Fitting a helical minibinder to a Bacillus LXG domain

A long, largely nonpolar helical surface poses a problem of fit. A binder must cover its aliphatic and aromatic side chains closely, while leaving the polar groups scattered among them either paired or open to water. The target here, an LXG domain-containing protein from Bacillus, presents such a surface to an 84-residue minibinder. The structures and binding effects described are computational predictions, and none was measured experimentally.

The target sequence is: MNVDEMTTIYKYLQEILSTFENEIQASSHNIQQFKYYKDGKAKQVVSEYEKILNKTMEIRDHYARIMSLVAYTLNSMMETDEKLAQEIIEKIGV

The starting binder is: MKEVLEKIESTERAIKALAEISAVLDILVRAMKAKAGGETRKLLSKIIEANEEYSKEIKEALKQIRAARAVAEELVKEEEAAAQ

The predicted pose of the binder on its target:
Amino acid sequence: MNVDEMTTIYKYLQEILSTFENEIQASSHNIQQFKYYKDGKAKQVVSEYEKILNKTMEIRDHYARIMSLVAYTLNSMMETDEKLAQEIIEKIGV
Amino acid sequence: MKEVLEKIESTERAIKALAEISAVLDILVRAMKAKAGGETRKLLSKIIEANEEYSKEIKEALKQIRAARAVAEELVKEEEAAAQ
């Protein structure tokens, strides 16, 4: 796989992540509207959904950091500055 | 409950997008690692390992959201039947 193929794949990943953000923002804004479910199975589903939504946002944040590191690493491979890429990875804990 | 179901369906699509990101990222980073040596290669190996770990979290989240969707769908059907 050459640099052009890797760059194209990276841009595709950015587009997927941007679409993901739109879906999550819509869901996040509306979770409070569902708190009117006070009892039973409906309350349980809303509570479980809220937990899953929070977990999904954490996973999304992890992948955003990884994709930033991939972008940086790709640039560093082209510039051959390996120490800088390593320092950034160690400092952000990827 | 239809509003909750719609949001659960939206979140399921987002989790599926994470699965796509994970799969494409694995291909990309392995291709980069094949061309890399030294400390860069070690760094890319750490990214591959992290991606594998987060992929397990994605699979679990997908299972959980699908279970929640099934319950929400049942409640919507009950609400529709009660509205007759």

The binder's first helix runs the length of the site, from target F34 and Y37 to target M6 and M77. Its second helix lies alongside, meeting target I52, I59 and Y63. Each step mutates the parent, meaning the best design so far. Because mutations arrive together, their individual effects can only be inferred.

The first step introduces L18H and L44F, and predicted affinity decreases. Binder L18 touches target F20 and I59, whereas histidine keeps only F20. On the second helix, residue 44 trades target T73 for M6 and M77. A polar ring may suit the nonpolar surroundings of position 18 poorly. The starting design remains the parent.

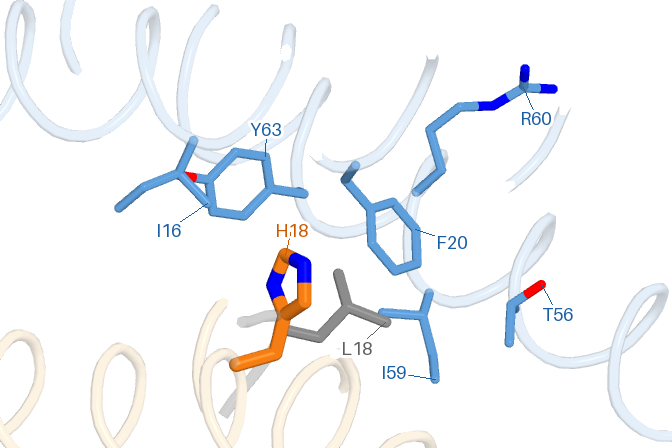
L18H is shown near target F20 and I59, with the old side chain gray, the new one orange and target residues blue. In every panel, a dashed line is a polar contact in that particular model; the text follows the consensus of the predictions, so the two can differ.

The I21V, L28E and V29I variant is predicted to bind about as tightly as the parent and is not retained. Along the first helix, residue 21 exchanges target L13, L17 and Y63 for Y12 and E15, while residue 28 leaves target M6, I9 and Y10 for Y12. Binder I29 picks up target I9, perhaps offsetting some of the lost packing.

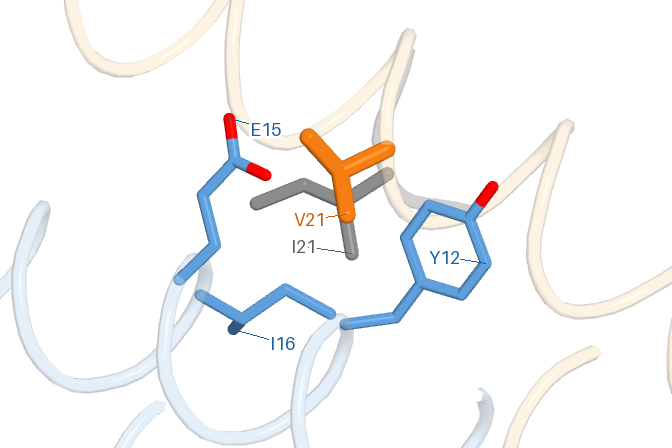
I21V is shown near target Y12, E15 and I16, with the old binder laid onto the new pose.

With A17I, L18R and Y54F, predicted binding is far looser. No reliable arrangement of the complex emerges, so the new contacts are unknown. One possible cause is the cost of burying arginine's charge where leucine meets target F20 and I59.

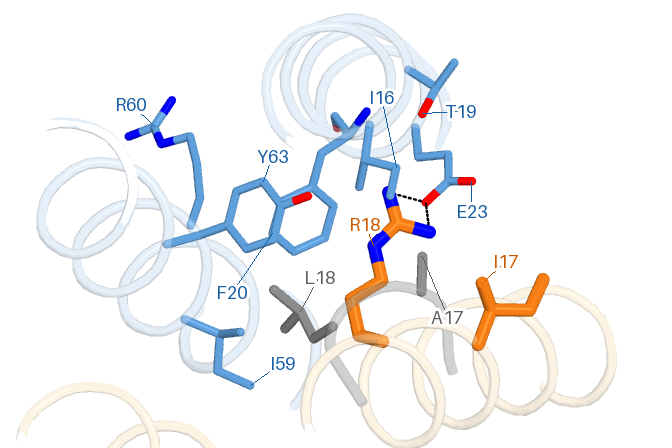
L18R and A17I are shown with target I16, F20, I59 and R60.

The combination of K7V, L18Y and I65G seems to help predicted binding, and it becomes the parent. Tyrosine at 18 gives up target F20 but spans L17, I24, T56, I59 and R60, plausibly because its large ring reaches farther across the site. Binder V7 touches target S27 and F34, losing lysine's backbone hydrogen bond with target Y49, while G65 only grazes target Y49 and I52. The net gain may therefore conceal local losses.

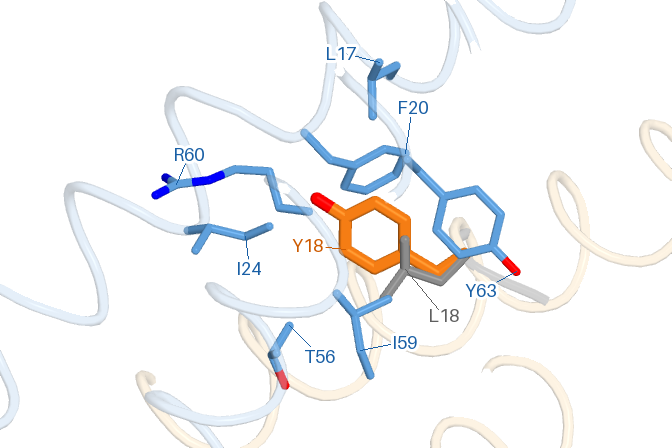
L18Y is shown among target L17, I24, T56, I59 and R60.

When V24A, L25I and M32A are introduced into this parent, modelled binding is greatly weakened. Binder M32 sits among target M6, V70, T73, L74 and M77, and alanine abandons that cluster for target N2. Binder A24 loses target L13, whereas I25 keeps leucine's partners. Lost nonpolar bulk at the alanine positions is the likeliest explanation.

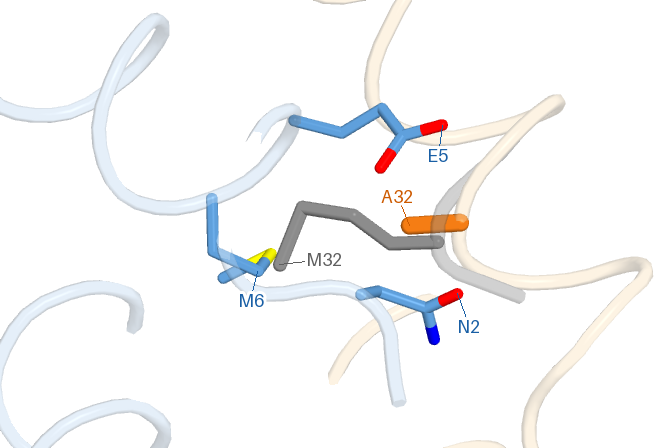
M32A is shown near target N2, E5 and M6, with the old binder laid onto the new pose.

For the V7M and T40I variant, predicted affinity increases, and both mutations are carried forward. Methionine at 7 reaches target N30, I31, F34 and Y49, and the backbone hydrogen bond with Y49 returns. On the second helix, T40 only brushes target T73, whereas isoleucine rests against target M77. Both mutations plausibly bury more nonpolar surface, at opposite ends of the site.

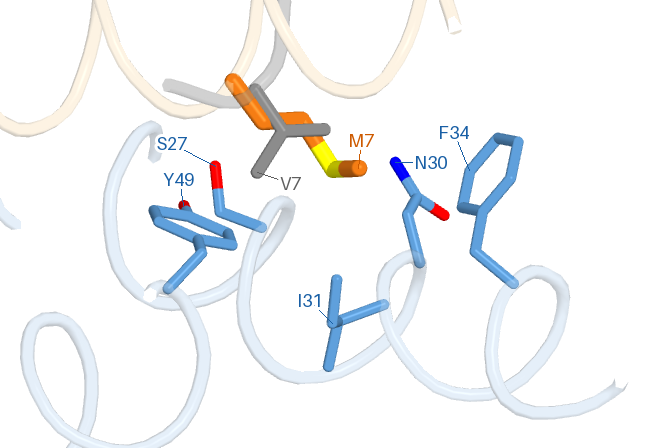
V7M is shown with target S27, N30, I31, F34 and Y49.

The M7K and M32A variant is expected to bind less tightly than the parent. Lysine hydrogen-bonds to target N30 but loses I31, and alanine again leaves the cluster around target L74, touching only E5. The binder also shifts, and its A14 loses target F20 and I24. This second setback involving M32A suggests a need for bulk there, without isolating it.

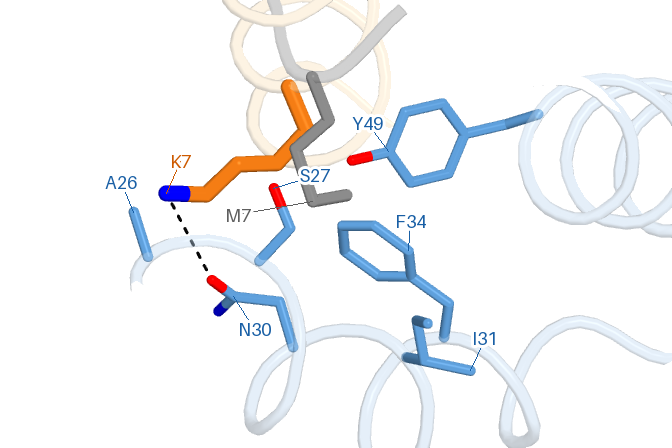
M7K is shown with target N30, I31, F34 and Y49.

With V24L, K35F and I58F, computed binding is much looser. Locally little seems amiss: binder L24 adds target Y12, F35 keeps target M6, and F58 adds target T56 to I59 and Y63. Farther away, however, binder M7 and T11 lose their hydrogen bonds with target Y49. The larger side chains may disturb how the helices settle against the target.

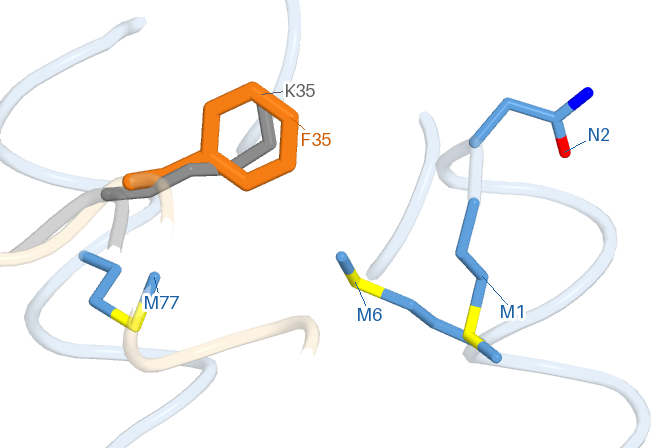
K35F is shown beside target M1, N2, M6 and M77.

Pairing K35L with G65I appears to improve predicted binding, and this variant becomes the parent. Leucine at 35 keeps target M6 and adds M77, replacing a charged side chain beside these methionines. Isoleucine at 65 restores the starting residue and its contacts with target Y49 and I52. It also favors a helix more than glycine does, which may contribute.

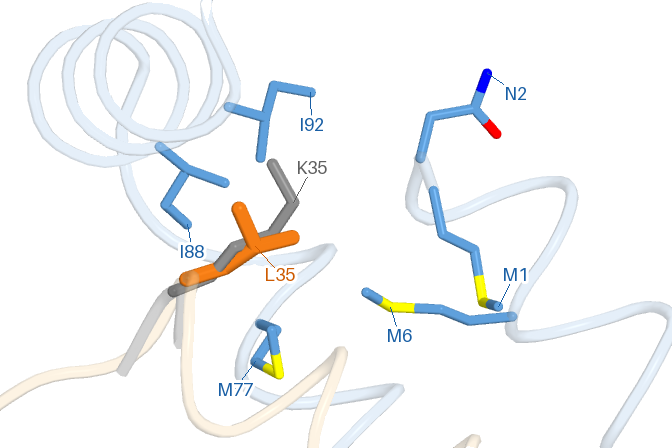
K35L is shown with target M6, M77, I88 and I92.

When V4N and R13K are introduced, predicted binding is weakened. Near the start of the first helix, V4 touches target F34 and V46, but asparagine keeps only F34. Binder residue 13 merely skims target F20 as either arginine or lysine, so the polar amide at 4 is the more likely liability.

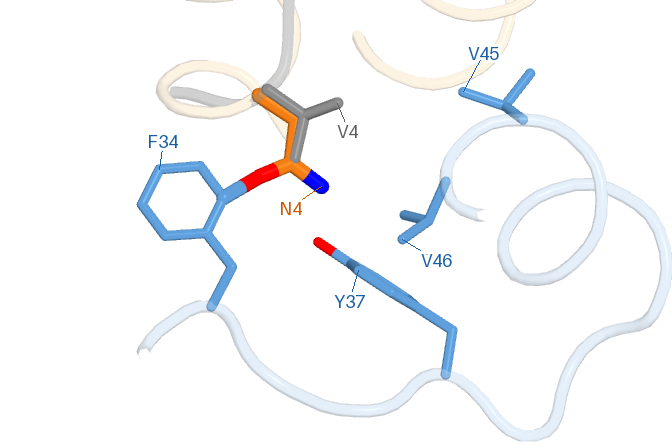
V4N is shown with target F34, Y37, V45 and V46.

The M32I and L35T variant's predicted affinity is maintained, and the parent stays. Isoleucine at 32 loses target V70 and T73 but, unlike alanine, holds M6, L74 and M77, which may be sufficient. Threonine at 35 loses target M6 and scarcely reaches M77, suggesting that leucine's contacts there are dispensable.

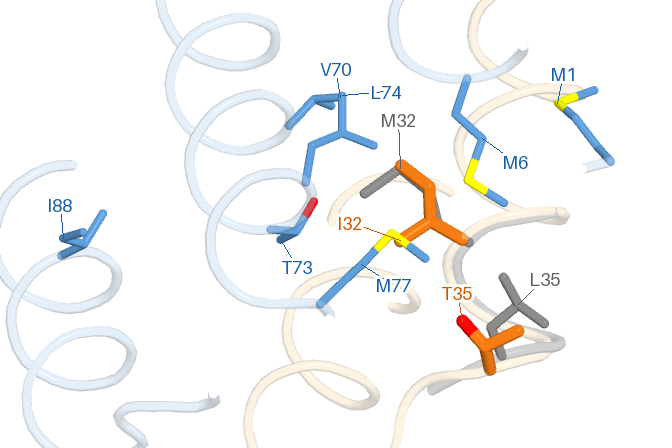
M32I and L35T are shown among target M6, V70, T73, L74 and M77.

The Y18L and L25I variant is modelled to bind about as tightly as the parent and is not adopted. Leucine at 18 regains target F20 and keeps I59 and R60, but loses L17, I24 and T56. Binder I25 adds target I66. Either the mutations compensate for each other, or tyrosine's wider reach matters less than it first appears.

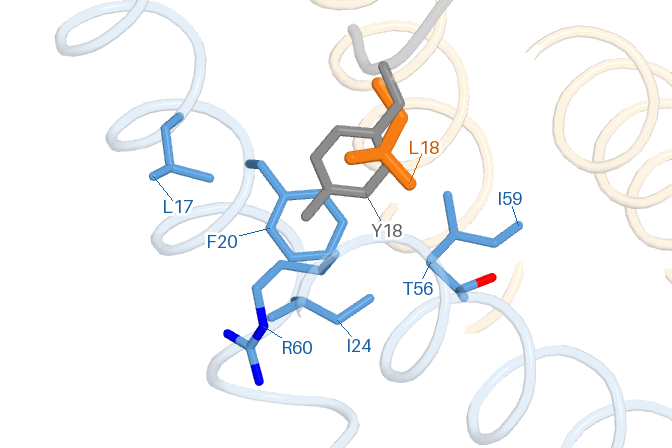
Y18L is shown among target L17, F20, I24, T56, I59 and R60.

With E20S, I58F and L75M, predicted binding is far looser. Serine loses the hydrogen bond from binder E20 to target Y12. On the second helix, M75 still meets target K41 and A42, and F58 still meets target I59 and Y63, although binder Y18 loses I59. I58F has now accompanied two large losses, so crowding is plausible, but the contacts do not fully explain the size of the drop.

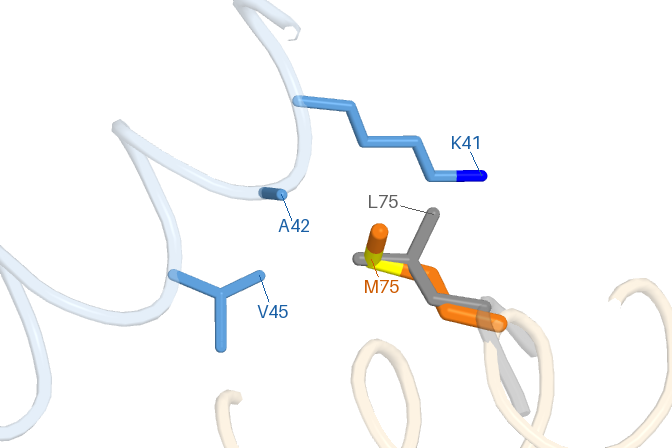
L75M is shown beside target K41, A42 and V45.

Together, E20W and V29Y seem to hurt predicted binding. Tryptophan forfeits the hydrogen bond to target Y12 and makes only glancing contact in return. Tyrosine at 29 settles against target V70, but binder I47 loses that partner and binder L28 loses target I9 and Y10. The added bulk may simply displace existing packing.

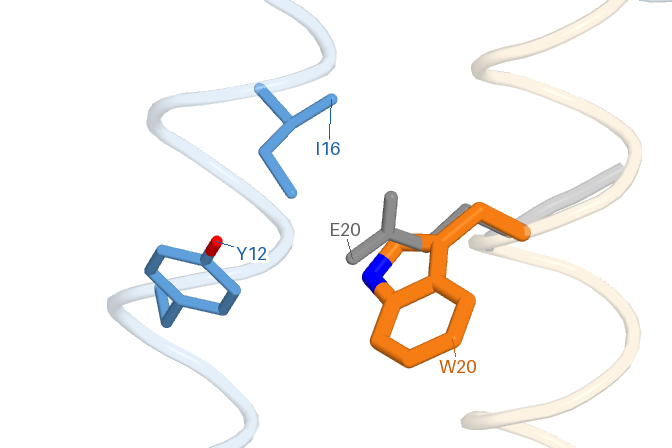
E20W is shown beside target Y12 and I16.

When I21T, I40M and A61F enter the parent, computed binding is weakened. Threonine at 21 loses target I16 and brings a hydroxyl near target L13 and L17. Binder M40 adds target T73 and S76, and F61 spreads over target I52, K55, T56 and I59, while binder Y18 loses target I24 and T56. Buried polarity at 21 or competition from the new ring could outweigh the added contacts.

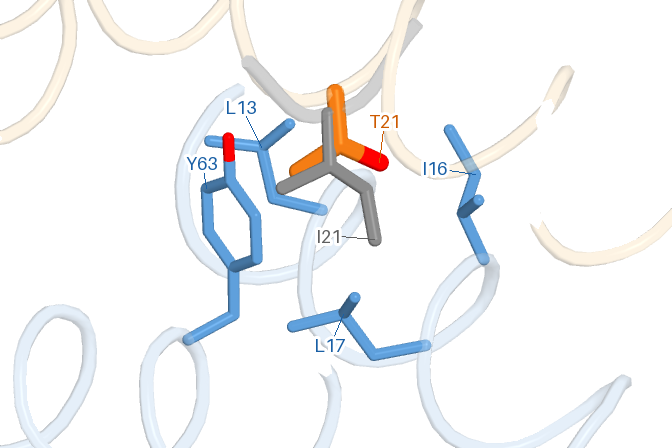
I21T is shown among target L13, I16, L17 and Y63.

For the I47K and Y54L variant, predicted affinity is essentially unchanged, and the parent is kept. Residue 47 moves from target V70 to I66 and L69, perhaps using the nonpolar stem of lysine. Leucine at 54 loses the hydrogen bond to target H62 and exchanges I66 for I59, while still touching H62 and Y63. This stretch of the second helix appears accommodating.

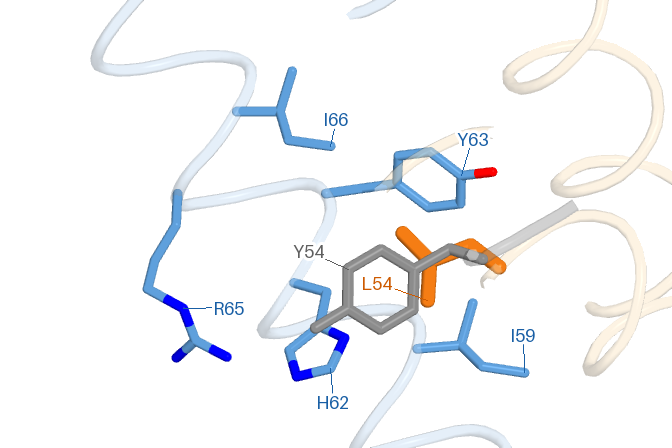
Y54L is shown with target I59, H62, Y63 and I66.

The A14D and I65M variant is predicted to bind less tightly than the parent. Aspartate keeps alanine's contacts with target F20 and I24, but places a negative charge against these nonpolar residues and close to target E23. Since methionine at 65 retains target Y49 and I52, charge burial and repulsion at 14 offer the simpler explanation.

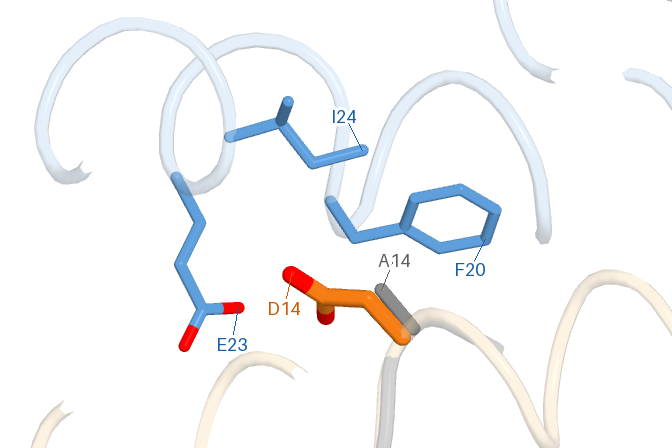
A14D is shown beside target F20, E23 and I24.

The best design overall is the parent established by K35L and G65I. It differs from the start by K7M, L18Y, K35L and T40I, and is predicted to bind far better, with a confidently modelled interface.

Its sequence is: MKEVLEMIESTERAIKAYAEISAVLDILVRAMKALAGGEIRKLLSKIIEANEEYSKEIKEALKQIRAARAVAEELVKEEEAAAQ

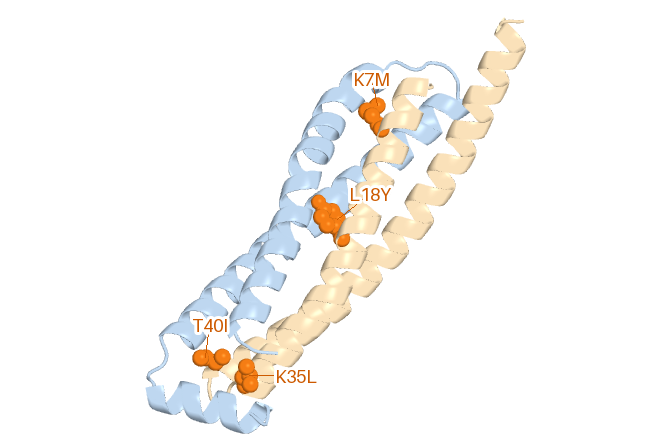
The final complex is shown with the target pale blue, the binder pale orange and the side chains that differ from the start as orange spheres.

The predictions favor a nearly continuous nonpolar face along the binder's first helix. This means valine at 4 and methionine at 7 around target F34, alanine at 14 against target F20 and I24, tyrosine or leucine at 18 beside target I59, and an aliphatic residue at 21. Position 32 needs the bulk of methionine or isoleucine to reach target M6, L74 and M77, with binder L35 and I40 extending that cover. On the second helix, isoleucine suits positions 58 and 65. Among polar contacts, the hydrogen bonds from binder E20 to target Y12 and from the first helix to target Y49 appear worth keeping, whereas binder positions 47 and 54 allow some variation.

Although no mutation is tested alone, the predictions argue against polar replacements at binder positions 4 and 21, a negative charge at 14, histidine or arginine at 18, alanine at 32 and phenylalanine at 58. They favor added bulk where it reaches uncovered nonpolar surface on the target while leaving neighboring side chains largely in place.